Mutational analysis of a nanobody against a Thermobifida KstR2-type repressor

A helical surface that mixes charged and nonpolar side chains sets a binder two tasks: it must cover the nonpolar groups, and it must offer partners to any charges it shields from water. The target here, an HTH-type transcriptional repressor KstR2 C-terminal domain-containing protein from Thermobifida, presents such a surface to a 119-residue nanobody (VHH). All structures and outcomes below are computed rather than measured, and real binding may differ.

Target sequence: MPDRIGDNVEEHLHEVAVDVVVRTLVEPEEVAEHDRRRYRALFHALIEHGQRTGVFASRVSGDLVADFYLGSVRSLGVWCRPEAEDAPASIGQHYARRLLEGLRADAVGAR

Starting nanobody: QVQLQESGGGLVQSGGSLRLSCAASRNIDSILVMGWYRQAPGNQRELVASIYLSGRIRYVDSVKGRFTISRDIAENTVYLQMNSLNPEDTAVYYCKGLIFEDSDFHYYWGKGTQVTVSS

The two are predicted to dock like this:
């Protein structure tokens, strides 16, 4: 079936993963930190849901994966100084892609 | 709990335009994805357009270039501007929202608004 709104946890995680990067790079640190705290619960829930339904691999802790990603994003806020107007979104896309590649279920080839 | 209310449907001649609105009972900047679906008689409900919390937008191919989804966060409303309408666009249009609440995900549907395009 084609992807539908609300039926694709991978797409939802991708969008949230991009958004948290963009907010970290463009908002004042106080606002960005608040956003990252709010997004932490969302990340845990999305990853856990994908693991329960078999969309994401279950061999690693979803809590650990979420916290690793958000820690990497916080680090961006400390050192990254994007120059182009579209750079925050581009960086977010790159980060989100790596997250999802790491979470892909190995169901077709799994033993 | 979230209530979504569509409006703006009606009868329009081919080539015409309509603007649908979906008012939400809570702040839409807390809604992960909002979107428009449509269902013509005898067909399954299909996605038309969606807008994510990030602002990213998706359209089904049959409406690209003709329909525009947008939002007004201050008014808690999502819009669908429908231009160059043709009879194949005739359907009931539904607003749908995805919300994260109580450590889980909830989907909400509006009641629908009829769009009828005459030749």
């Amino acid at each position: 079936m084609p992807d539908r709104i609300g039926d694709n946890v991978e797409e939802h995680l991708h969008e949230v993963a991009v958004d948290v990067v963009v907010r970290t790079l463009v908002e004042p640190e106080e606002v960005a930190e608040h956003d990252r705290r709010r997004y932490r619960a969302l990340f845990h829930a999305l990853i856990e849901h994908g693991q329960r339904t078999g969309v994401f691999a279950s061999r690693v802790s979803g809590d650990l994966v979420a916290d690793f990603y958000l820690g990497s994003v916080r680090s961006l806020g400390v050192w990254c100084r994007p120059e182009a107007e579209d750079a925050p979104a581009s960086i977010g896309q790159h980060y989100a892609r790596r997250l999802l590649e790491g979470l892909r279920a190995d169901a077709v080839g799994a033993r | 709990q979230v209530q979504l209310q569509e409006s703006g449907g009606g009868l329009v001649q081919s080539g015409g335009s309509l603007r649908l609105s979906c008012a939400a009972s809570r702040n839409i900047d807390s809604i992960l994805v909002m979107g428009w679906y449509r269902q013509a008689p005898g067909n399954q409900r299909e996605l038309v357009a969606s807008i994510y919390l990030s602002g990213r937008i998706r359209y089904v191919d049959s409406v690209k270039g003709r329909f525009t989804i947008s939002r007004d966060i201050a008014e808690n409303t999502v819009y669908l501007q429908m231009n160059s309408l043709n009879p194949e666009d005739t359907a009931v249009y539904y607003c749908k929202g995805l919300i994260f609440e109580d450590s889980d995900f909830h989907y909400y549907w509006g009641k629908g608004t009829q769009v009828t395009v005459s030749s």

Residues are numbered sequentially along each chain, not by an antibody scheme. In the starting model, the binder's CDR2 loop meets the acidic part of the site. Tyr52 and Arg58 form a hydrogen bond and a salt bridge, respectively, with target Glu11, and Ser54 and Arg56 do the same with target Glu15. Leu32 of CDR1 and Phe100 and Phe105 of CDR3 gather around target Leu42. Each design is made from, and compared with, the best one so far, called the template.

(1) Against the template, F105L likely ties on predicted binding. In CDR3, Phe105 rests against target Leu42, Ala45 and Leu46, and leucine keeps Ala45 and Leu46 while losing Leu42. Elsewhere, binder Asp29 gains a backbone hydrogen bond to target Arg38. A smaller nonpolar side chain seems adequate for this patch, although the new bond may mask a loss. Phe105 is retained.

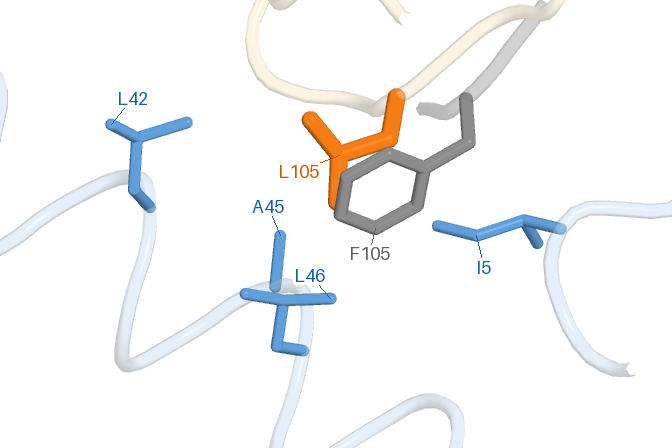
F105L, with the old side chain in gray, the new one in orange, and target Ile5, Leu42, Ala45 and Leu46 in blue. Only one of the repeated predictions is pictured each time, with dashes for its possible hydrogen bonds; a bond that most other predictions lack is treated as absent in the text.

(2) For V33H, predicted binding to the target is higher. Val33 in CDR1 only grazes target His12, whereas histidine settles against it, and the binder shifts its pose. The longer, flat imidazole plausibly fills space that valine cannot reach, though the shift may also contribute. This design becomes the template.

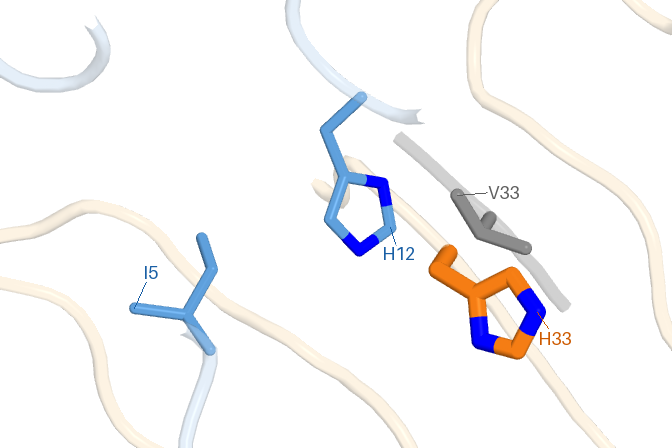
V33H beside target Ile5 and His12.

(3) L53I is likely an improvement in modelled binding. Leu53 in CDR2 lies against target Tyr39, while isoleucine instead meets target Glu15 and Val16. The two side chains are nonpolar isomers, so shape is the probable cause: branching nearer the backbone may suit the helix that the rest of CDR2 already holds. The mutation is carried forward.

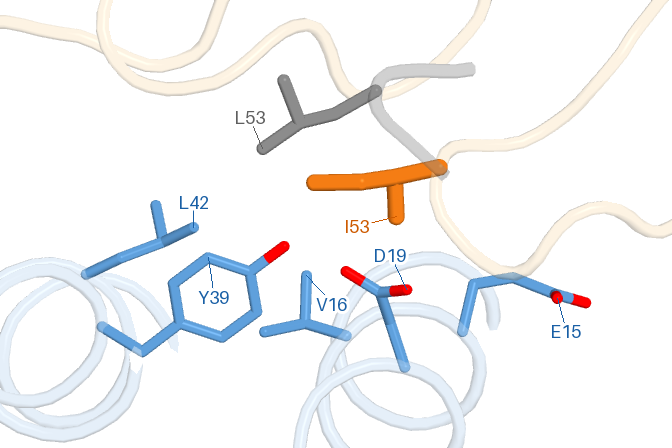
L53I with target Glu15, Val16, Asp19, Tyr39 and Leu42.

(4) Taken on its own, L32S appears to disfavor binding strongly in the prediction. Leu32 in CDR1 contacts both His12 and Leu42 of the target, and with serine the binder can no longer be placed reliably. A short polar side chain presumably cannot replace the hydrocarbon that spans these two helical residues. The template keeps Leu32.

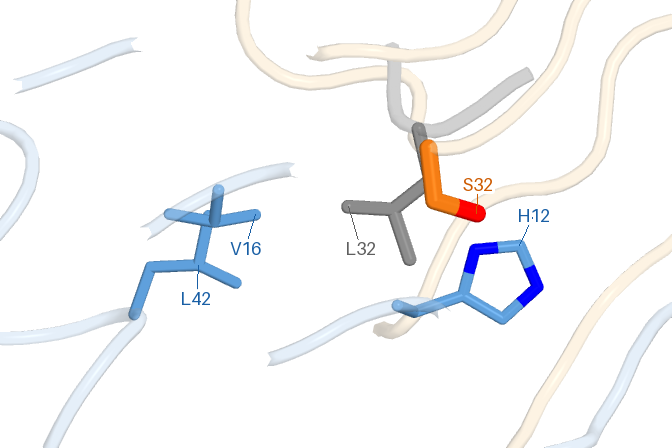
L32S laid onto the earlier design's pose, with target His12, Val16 and Leu42.

(5) Against the template, S54H likely loses on predicted binding by a wide margin. Ser54 in CDR2 sits against target Glu15 and hydrogen-bonds to it. The histidine variant yields no dependable pose, so its contacts cannot be read. Loss of the hydroxyl, the added bulk or both could be responsible, and the mutation is discarded.

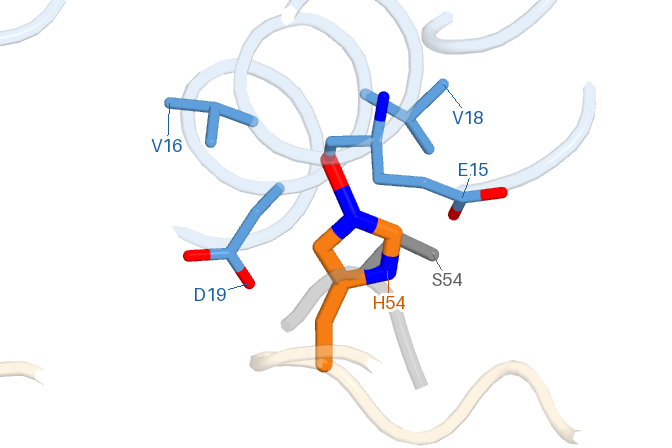
S54H near target Glu15, Val16, Val18 and Asp19.

(6) For S54A, computed binding to the target is much lower. Alanine still touches target Glu15 and also reaches Asp19, but the serine's hydrogen bond to Glu15 is gone. Because alanine is essentially serine without its hydroxyl, excess bulk cannot explain this result. The hydroxyl probably matters in itself, as a methyl group offers the nearby carboxylates no polar partner. Ser54 stays.

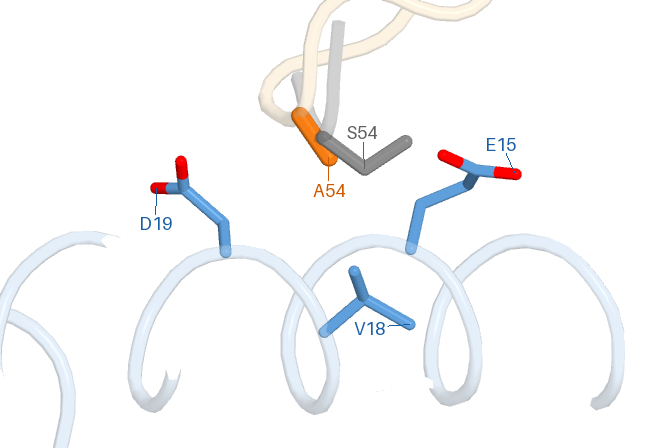
S54A with target Glu15, Val18 and Asp19.

(7) I53S is likely a wash for predicted binding. This CDR2 position gives up its packing against target Glu15 and Val16 and forms a hydrogen bond to target Asp19, while binder Asp29 gains a salt bridge with target Arg23. The polar gains appear to offset the lost nonpolar contact, which is reasonable where a valine and an aspartate lie close together on the target. The template keeps Ile53.

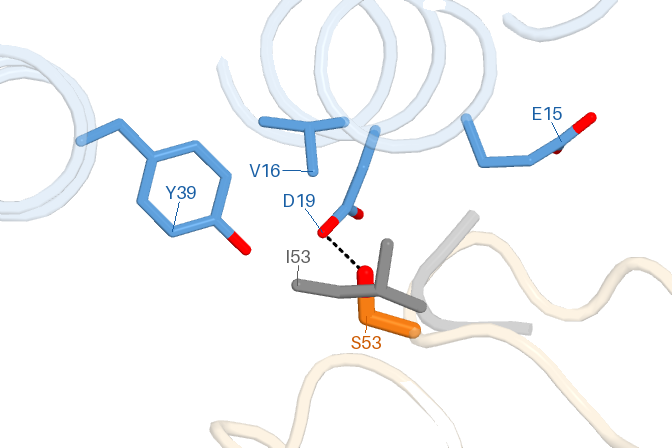
I53S among target Glu15, Val16, Asp19 and Tyr39.

(8) Taken as a pair, S54I+Y107T appears to disfavor modelled binding strongly. In the template, Ser54 hydrogen-bonds to target Glu15, and Tyr107 in CDR3 only brushes target Ile5. The double mutant has no well-defined placement on the target. Removal of the serine hydroxyl fits the earlier losses at position 54, but this design alone cannot apportion the effect. Neither mutation is kept.

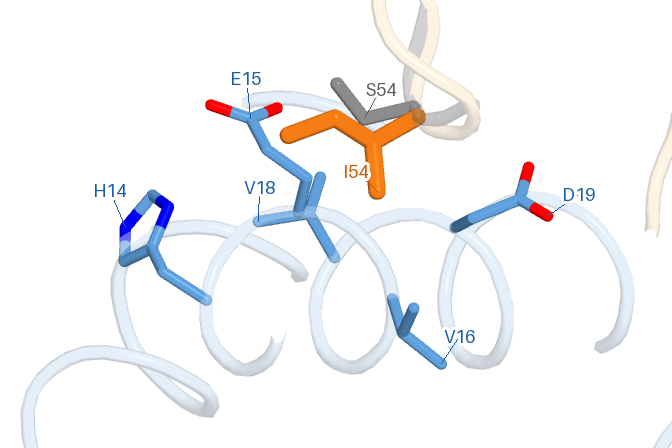
S54I from the double mutant, laid onto the earlier design's pose, with target His14, Glu15, Val16, Val18 and Asp19.

(9) Against the template, F100P likely loses on computed binding. Phe100 in CDR3 covers target Leu42 and Ala45, whereas proline reaches only Leu42. Binder Asp104 gains a salt bridge with target Arg52, but in CDR2, Ile53 loses its packing against target Glu15 and Val16, as does Ser54 against Glu15. Proline offers less surface and constrains the backbone, which may disturb the fit well beyond its own loop. The template is unchanged.

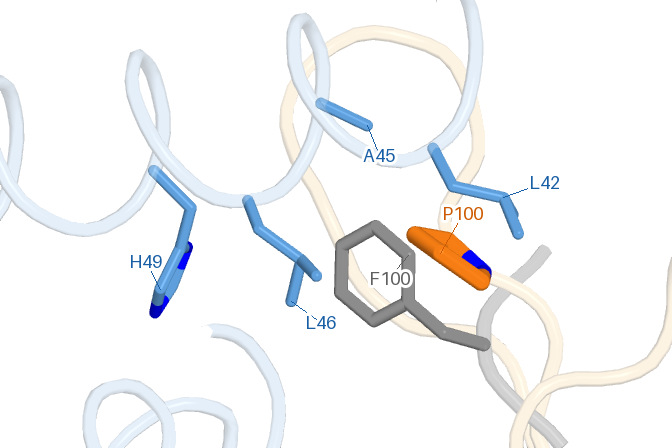
F100P facing target Leu42, Ala45, Leu46 and His49.

(10) For F100W, predicted binding to the target is steady. Tryptophan preserves the phenylalanine's contacts with target Leu42 and Ala45 and extends to Ala41. The small alanine side chains probably leave a shallow surface that accepts either aromatic ring, although the added contact brings no evident gain. Phe100 remains in the template.

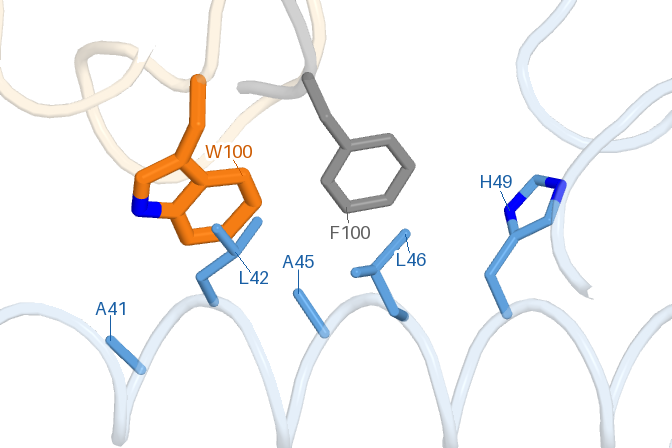
F100W with target Ala41, Leu42, Ala45, Leu46 and His49.

(11) S54I is likely a large setback for modelled binding. The hydrogen bond to target Glu15 disappears, and isoleucine lies instead against target Asp19, Arg23 and Tyr39, with a backbone hydrogen bond to Arg23. Neighboring binder Ile53 also loses contact with target Glu15 and Val16. The new contacts apparently cannot replace the serine's hold on Glu15, and a large loss evidently occurs without Y107T. The mutation is dropped.

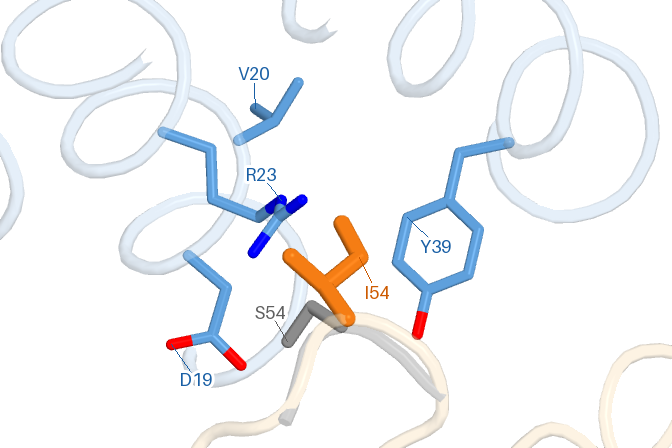
S54I, with the old binder laid onto the new pose, near target Asp19, Val20, Arg23 and Tyr39.

(12) Taken together, D29S+Y107W appears to favor binding in the prediction. In CDR1, Asp29 has a backbone hydrogen bond to target Arg38, a residue that serine hardly contacts. In CDR3, the glancing contact of Tyr107 with target Ile5 gives way to tryptophan lying against target Arg4, in the loop near the N-terminus. An indole offers a broad face to an arginine, and removing a negative charge may also help near an acidic helix, but neither mutation is tested alone. Both enter the template.

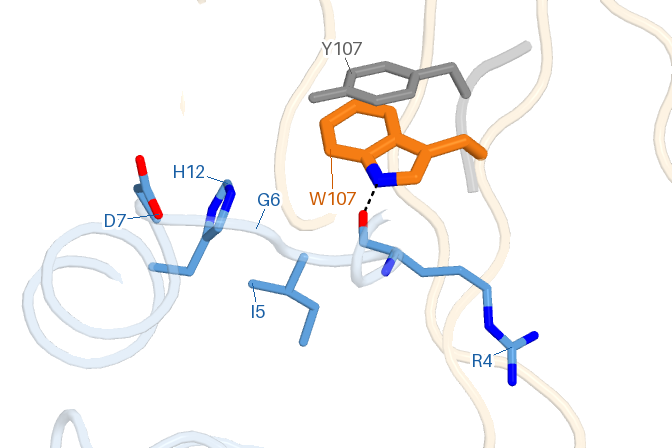
Y107W beside target Arg4, Ile5, Gly6, Asp7 and His12.

(13) Against the template, S30D likely wins on predicted binding. Ser30 in CDR1 has no consistent contact with the target, whereas aspartate forms a salt bridge with target Arg38. The gain plausibly comes from giving a basic residue an oppositely charged partner, at a position that had no stable contact to lose. Asp30 is carried forward.

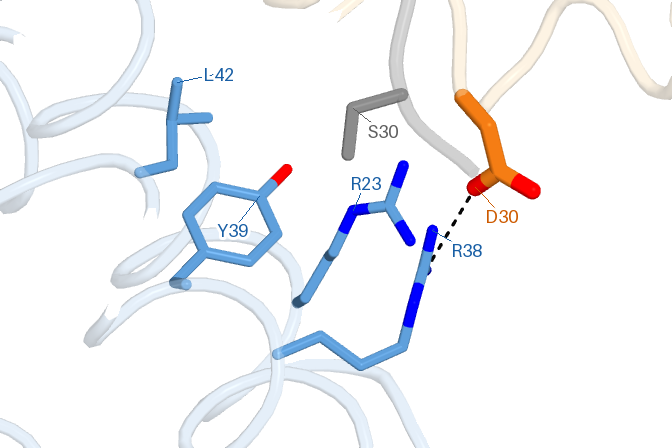
S30D with target Arg23, Arg38, Tyr39 and Leu42.

(14) For F105Y, expected binding to the target is lower. Phe105 in this template nestles among target Ile5, Leu42, Ala45 and Leu46. With tyrosine the pose shifts, and the ring meets target Leu46 and His49 instead. Since leucine is tolerated here in an earlier template, the likely difficulty is the added hydroxyl, which lengthens the side chain and is costly to bury among nonpolar groups. Phe105 is kept.

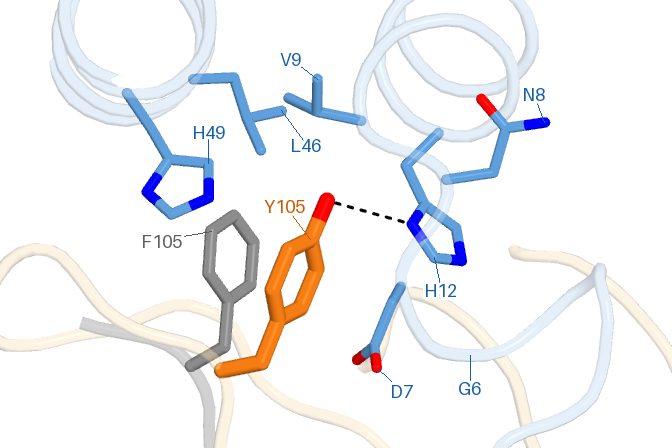
F105Y, with the old binder laid onto the new pose, and target residues including Val9, His12, Leu46 and His49.

(15) F100L is likely a major setback for computed binding. Leucine touches the same target residues as Phe100, namely Ala41, Leu42 and Ala45. Elsewhere, binder Ile53, Ser54 and Phe105 lose contact with target Asp19, Val18 and Leu42, respectively. Binder Leu32 and Ile53 pick up target His12 and Tyr39, and binder Ser29 gains a backbone hydrogen bond to target Arg38. These exchanges do not explain the size of the loss, though the results with tryptophan and proline also fit a preference for an aromatic ring. The mutation is not adopted.

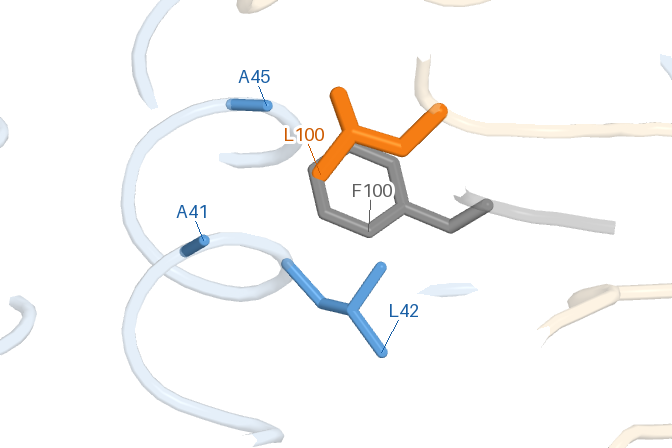
F100L against target Ala41, Leu42 and Ala45.

(16) Taken as a pair, S54R+F105W appears to disfavor predicted binding strongly. In the template, Ser54 hydrogen-bonds to target Glu15 and touches Val18, while Phe105 occupies the nonpolar patch around target Leu42 and Leu46. No trustworthy pose emerges for the variant. Although arginine complements Glu15 in charge, losing the serine could suffice to explain the result, so the effect of Trp105 remains unknown. Both mutations are discarded.

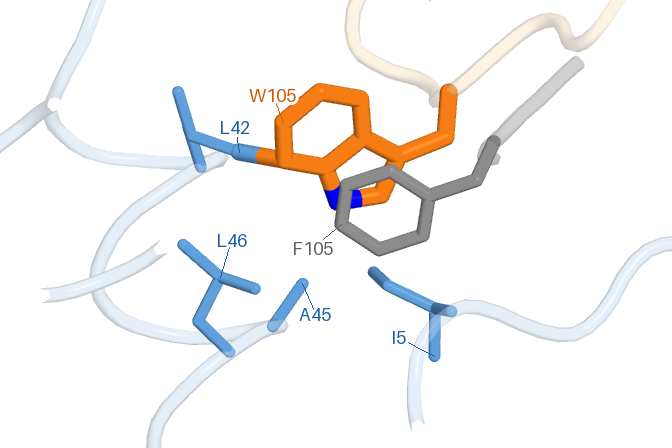
F105W among target Ile5, Leu42, Ala45 and Leu46.

(17) Against the template, I53A likely loses heavily on modelled binding. Ile53 here rests against target Val16 and Asp19, and the alanine variant's position on the target is uncertain. Size alone is an unlikely explanation, given the tie with serine. Alanine may fall short because it supplies neither isoleucine's packing nor serine's hydrogen bond, although the two comparisons use different templates. Ile53 is retained.

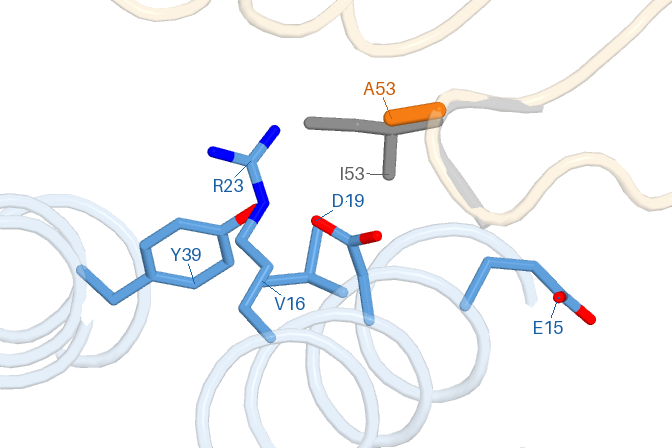
I53A laid onto the earlier design's pose, with target Glu15, Val16, Asp19, Arg23 and Tyr39.

The best design overall is design 13, which carries D29S+S30D+V33H+L53I+Y107W. Its predicted binding is far better than that of the starting nanobody, and its interface is modelled with moderate confidence.

Final nanobody: QVQLQESGGGLVQSGGSLRLSCAASRNISDILHMGWYRQAPGNQRELVASIYISGRIRYVDSVKGRFTISRDIAENTVYLQMNSLNPEDTAVYYCKGLIFEDSDFHWYWGKGTQVTVSS

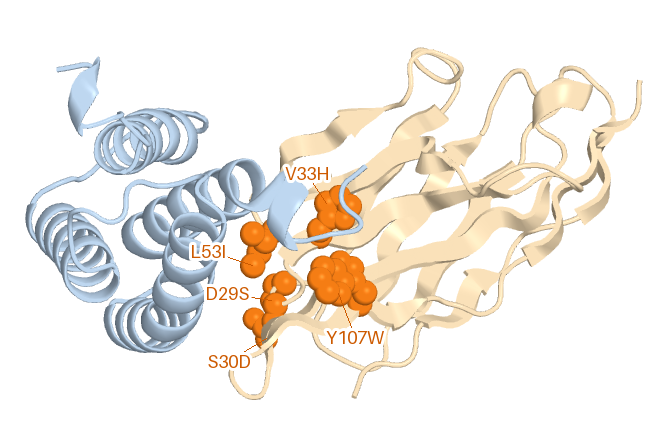
The whole final complex, with the target in pale blue, the binder in pale orange and the side chains that differ from the start as orange spheres.

On the target's acidic helix, the predictions favor serine at binder position 54, hydrogen-bonded to target Glu15. Binder Tyr52, Arg56 and Arg58 complete the polar network with target Glu11 and Glu15, although none of them is varied. Binder position 53 favors isoleucine against target Val16, with a hydrogen-bonding serine comparable in the one template where it is tried.

Around target Leu42, Ala45 and Leu46, the predictions favor nonpolar cover from the binder: leucine at 32, an aromatic ring at 100, and phenylalanine or possibly leucine at 105. They also favor histidine at 33 against target His12 and aspartate at 30 opposite target Arg38. Binder Ser29 and Trp107 are supported only as a pair, and in the final model they meet target Arg23 and Asp3, respectively.

The predictions argue against replacing binder Ser54, even with alanine, and against serine at 32, alanine at 53, proline or leucine at 100, and tyrosine at 105. A new contact does not by itself raise predicted binding, and the favored designs add theirs while preserving both the hydrogen bond to target Glu15 and the cover over the nonpolar patch.